Student: Which surface does this antibody Fv cover on its target, the C-terminal cupin domain-containing protein of the quercetin 2,3-dioxygenase type from Chromobacteriaceae?

The target sequence is MNTDNVVALITPGPQRHLARFHIALGDPSLIYGQQDIASITFRREGNELALYHMALGISETRRIVLPGDEIQLQVDSKMLLIIVRAVSATHVLIDA

The starting design is VH: QVQLQQSGAELVRPGASVTLSCKASGYTYPGFTIHWVKQTPVHGLEWIGTIIIDYGIAAYNQKFKGKAILTAGKSSSTAYMELRSLTSEDSAVYYCTGFERPIIYWGQGTLVTVSA VL: DVVMTQTPLSLPVSLGDQASISCRSSQSLVTINGVSFVHWYLQKPGQSPNLLIYKASNRASGVPDRFSGSGSGTDFTLKISRVEAEDLGVYFCSQAQIAPMTFGGGTKLEIK

Tutor: It covers mostly strands and their adjoining loops, around target residues P28 to S39 and Y52 to T61. Numbering runs sequentially along each chain; H: and L: mark the binder's heavy and light chains, and unprefixed residues are the target's. All structures and binding effects here are computed predictions, not experimental findings.

Student: What does H:I57W + H:R101F do?

Tutor: Predicted binding is much weaker, with no reliable bound structure. H:I57 in CDR-H2 originally rests against Y32 and I37, and H:R101 in CDR-H3 touches Y52 and forms a salt bridge with E60. Tryptophan's bulk or the lost charge could be responsible.

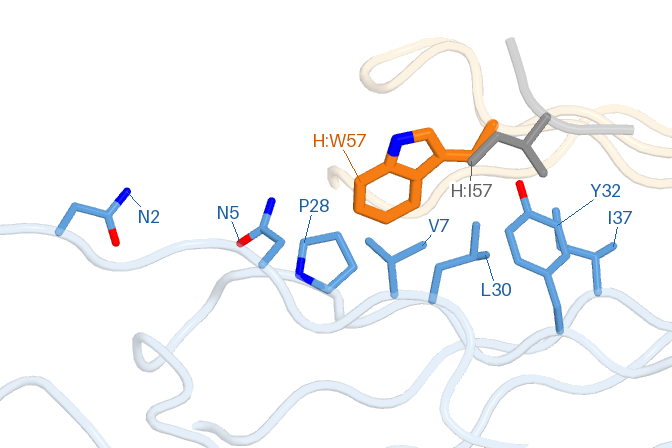
H:I57W near Y32 and I37, with the old side chain gray, the new one orange and target residues blue. Each close-up shows one of several predicted models, with close polar atoms joined by dashes; the text follows the consensus of the predictions, so the two can differ.

Student: And H:Y55K + L:Q97T?

Tutor: Predicted binding is essentially unchanged. In CDR-H2, lysine trades tyrosine's contacts with P28 and L30 for a salt bridge to D4, perhaps an even exchange. CDR-L3 position L:97 only grazes the target with either side chain.

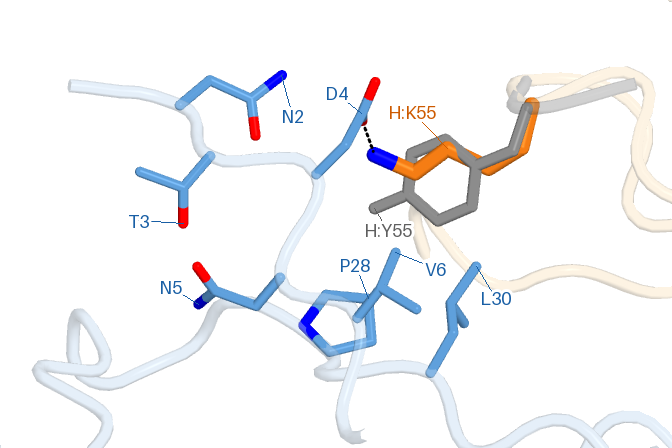
H:Y55K with D4, P28 and L30.

Student: What about H:F99N + L:I32N?

Tutor: The predicted effect is strongly negative, and the complex cannot be modelled with confidence. H:F99 in CDR-H3 lies against M54, I58 and E60, whereas L:I32 in CDR-L1 just brushes Q72. Losing the ring is the likelier cause, though this pair cannot establish that.

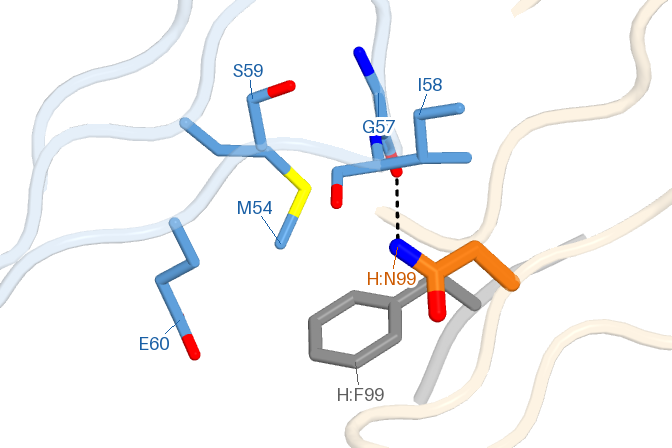
H:F99N with M54, I58 and E60.

Student: How does H:A59V fare?

Tutor: It is predicted to bind more tightly and becomes the best design so far. This CDR-H2 position meets Q35, D36 and I37 before and after, so valine may simply fill the space better. Elsewhere, H:T33 and L:K55 gain hydrogen bonds to the backbone of G57 and E60 respectively, while H:H35 loses its bond to L56.

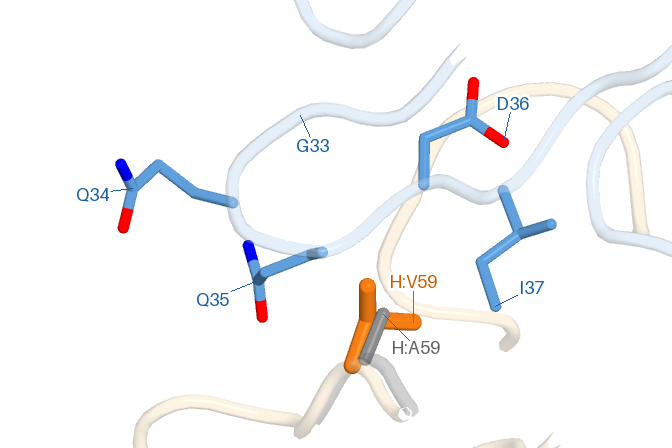
H:A59V beside Q35, D36 and I37.

Student: With that valine kept, what does H:Y29V + L:P100G give?

Tutor: Predicted binding is weaker. H:Y29 in CDR-H1 touches P28 and hydrogen-bonds to S39 and T41; valine, short and without a hydroxyl, keeps no stable contact. In CDR-L3, glycine exchanges proline's contact with Q35 for a backbone hydrogen bond to D36, and neighboring L:A99 loses hold of both. Either replacement could be costly.

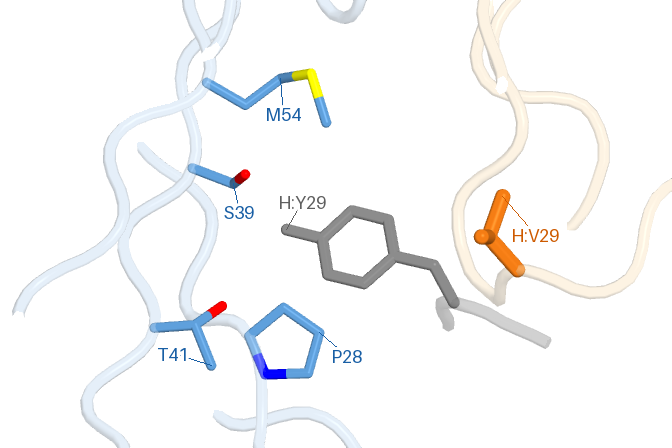
H:Y29V with P28, S39 and T41.

Student: What happens with L:F37L + L:A96Q?

Tutor: This pair is predicted to impair binding severely, leaving no dependable binding arrangement. L:F37 in CDR-L1 sits against S59 and T61, and the backbone of L:A96 in CDR-L3 hydrogen-bonds to S59. Removing the ring or crowding that bond with glutamine might disrupt the fit.

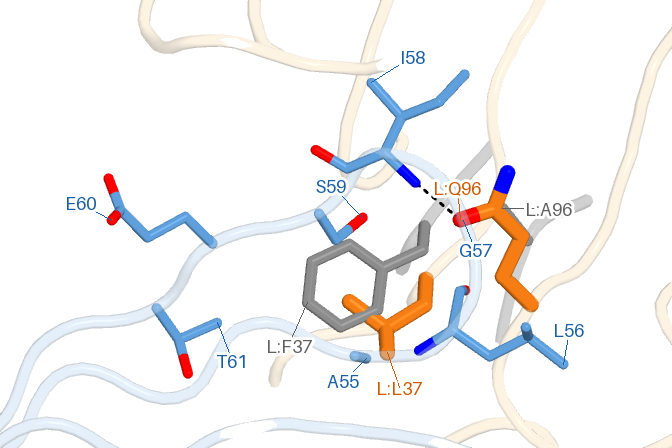
L:F37L and L:A96Q around S59 and T61.

Student: And L:I32L?

Tutor: The predicted effect is neutral. Isoleucine touches Q72 in the best design so far, while leucine has no persistent partner, suggesting that this contact contributes little.

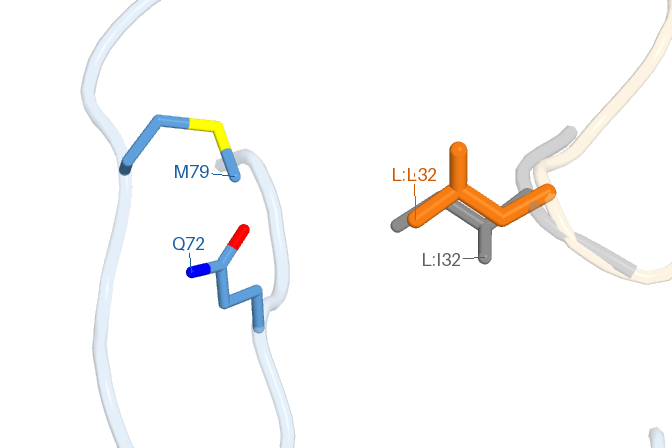
L:I32L near Q72 and M79.

Student: How about L:A99T?

Tutor: The variant is predicted to bind more weakly. This CDR-L3 alanine fits against Q35 and D36, but threonine keeps only Q35. L:P100 also loses its contact with Q35, and framework residue H:Q62 its backbone hydrogen bond there. The branched side chain may be too large beside this loop.

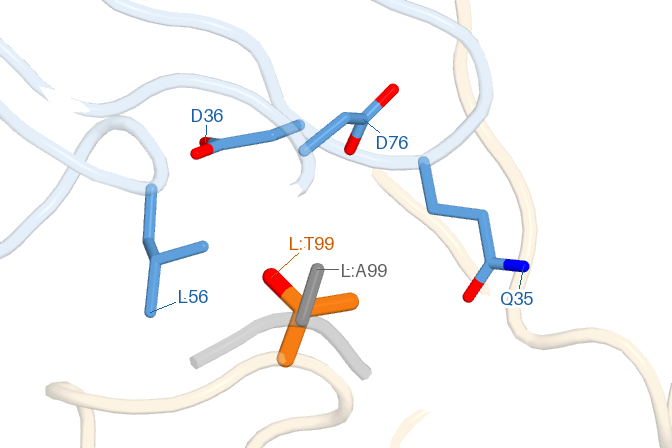
L:A99T beside Q35 and D36.

Student: What comes of H:I52V + H:V59A?

Tutor: Predicted binding stays about level. The smaller valine at H:52 in CDR-H2 still reaches L30 and I37, and alanine still meets Q35, D36 and I37. The contacts don't explain why reversing the earlier gain costs nothing apparent here. H:V59 stays.

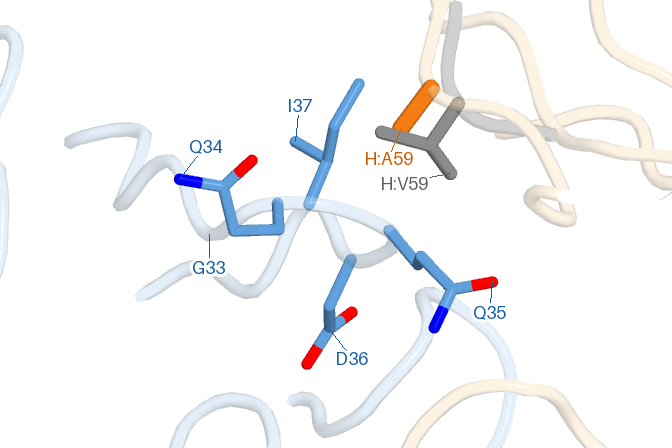
H:V59A with Q35, D36 and I37.

Student: What does H:F99M do alone?

Tutor: Predicted binding is far weaker, and no trustworthy complex emerges. Methionine is hydrophobic but flexible, so the site formed by M54, I58 and E60 seems to need the flat, rigid ring. Here the loss traces to this position alone.

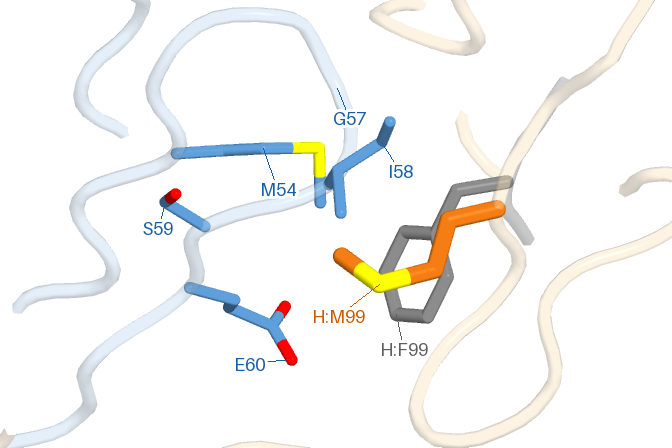
H:F99M with M54, I58 and E60.

Student: And H:P30L?

Tutor: It makes little difference to predicted binding. Proline and leucine at this CDR-H1 position both touch P28, so either nonpolar side chain appears adequate.

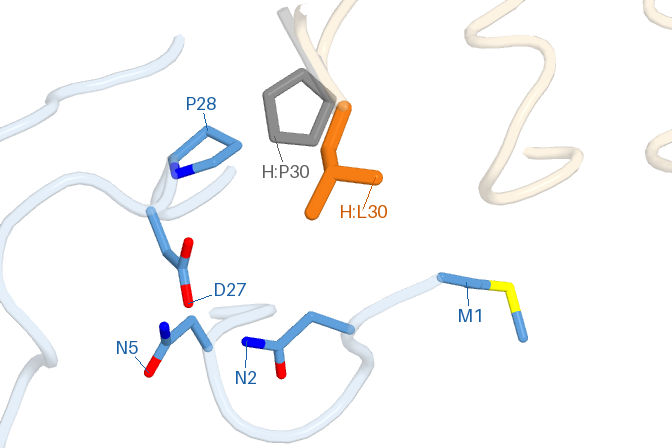
H:P30L next to P28.

Student: What about H:Y55Q + H:F99I?

Tutor: The predicted effect is sharply negative, with no credible placement on the target. In the best design so far, H:Y55 contacts V6 and L30, and H:F99 contacts M54, I58 and E60. Isoleucine's lack of a ring fits the methionine result, although glutamine may contribute.

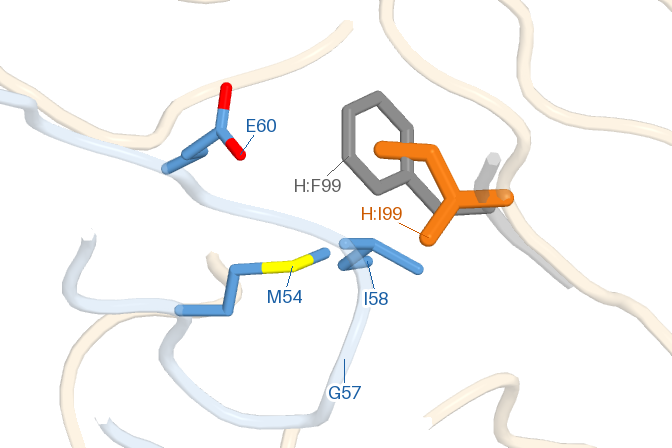
H:F99I near M54, I58 and E60.

Student: How does H:Y55L + L:A96P turn out?

Tutor: It is predicted to impair binding. Leucine loses tyrosine's contacts with V6 and L30 and finds no lasting substitute. Proline retains the backbone hydrogen bond to S59 and adds contact with I58. That points toward the leucine, but proline could also strain CDR-L3.

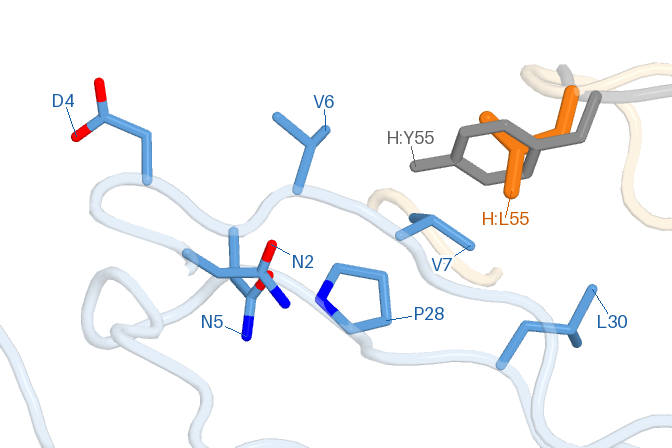
H:Y55L with V6 and L30.

Student: And H:I57L + H:R101Y?

Tutor: Predicted binding is weaker. Leucine keeps Y32 and adds I37, while tyrosine gives up arginine's contact with Y52 and its salt bridge, scarcely reaching E60. H:Y29 also loses its hydrogen bond to T41. Both variants lacking H:R101 suggest that its charge matters, but both also alter H:57.

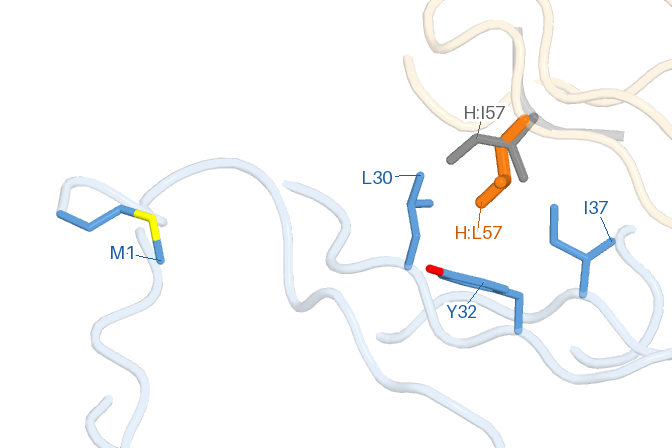
H:I57L with Y32 and I37.

Student: What does H:H35L + H:V59H change?

Tutor: Predicted binding hardly moves. In CDR-H1, leucine keeps histidine's contact with I58 but loses G57. Histidine at H:59 retains valine's partners and adds a hydrogen bond to the Q35 backbone, while H:T33 loses its bond to G57. These gains and losses may cancel.

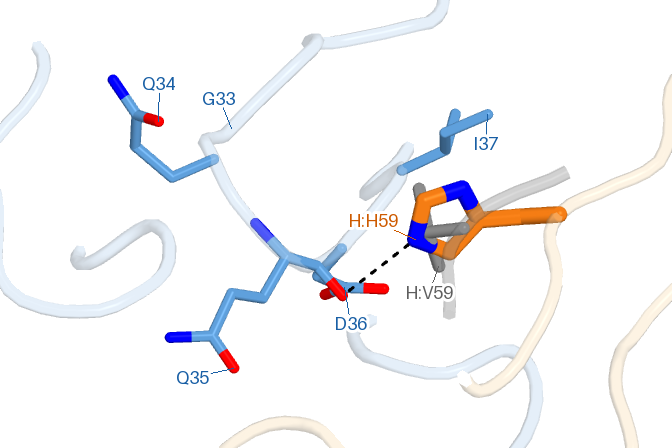
H:V59H beside Q35, D36 and I37.

Student: What about H:Y55K + L:N58E?

Tutor: The predicted effect is positive, making this the best design so far. Lysine leaves tyrosine's partners V6 and L30 and forms a salt bridge with D4. CDR-L2 position L:58 has no consistent target contact before or after. The same bridge appears in the earlier, neutral lysine variant, so the contacts don't fully explain the gain. Both replacements are kept.

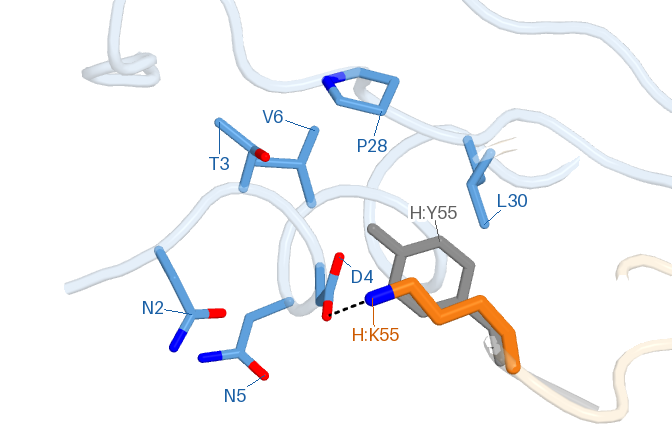
H:Y55K with D4, V6 and L30.

Student: And H:G31F + H:H35T on top of those?

Tutor: This variant is predicted to bind more tightly, and both replacements are kept. In CDR-H1, glycine only skims P28, whereas phenylalanine covers P28, L30 and S39. Threonine keeps I58 but gives up histidine's contact and backbone hydrogen bond with G57. Elsewhere, L:I32 gains L51 and T61, and the H:K55 bridge to D4 disappears. Covering nonpolar surface with the ring is a plausible benefit, but neither replacement is isolated.

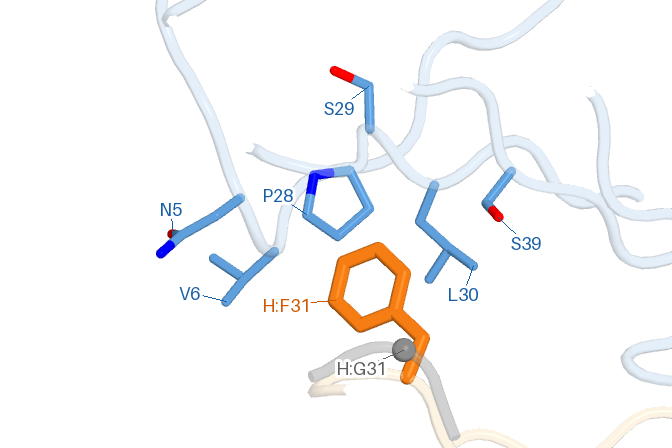
H:G31F with P28, L30 and S39.

Student: Which design is best overall?

Tutor: That last variant, with H:G31F + H:H35T + H:Y55K + H:A59V + L:N58E. Its predicted binding is much stronger than the starting design's, and its interface is modelled with confidence.

Its sequence is VH: QVQLQQSGAELVRPGASVTLSCKASGYTYPFFTITWVKQTPVHGLEWIGTIIIDKGIAVYNQKFKGKAILTAGKSSSTAYMELRSLTSEDSAVYYCTGFERPIIYWGQGTLVTVSA VL: DVVMTQTPLSLPVSLGDQASISCRSSQSLVTINGVSFVHWYLQKPGQSPNLLIYKASERASGVPDRFSGSGSGTDFTLKISRVEAEDLGVYFCSQAQIAPMTFGGGTKLEIK

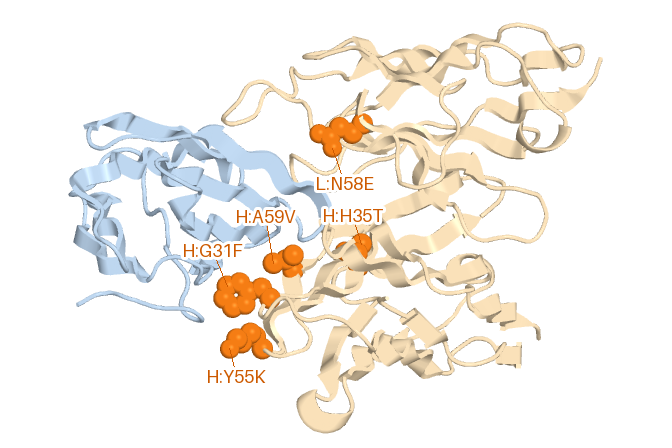
The whole final complex, with the target pale blue, the binder pale orange and side chains that differ from the start as orange spheres.

Student: So what does this target want from a binder?

Tutor: The predictions most clearly favor phenylalanine at H:99, against M54, I58 and E60. Less certainly, because the evidence comes from paired replacements, they favor a positive H:R101 facing E60, a hydrogen-bonding H:Y29 by S39, and an aromatic L:F37 and small L:A96 around S59.

Across P28, L30, Y32 and I37, they favor nonpolar cover from H:F31, H:I52 and H:I57. The Q35 and D36 loop suits valine at H:59 and alanine at L:99. Positions H:30 and L:32 tolerate leucine, and the best design does without a salt bridge to D4.

The predictions argue against losing the H:99 ring or putting threonine at L:99, and they suggest caution about removing the charge at H:101 or the tyrosine at H:29.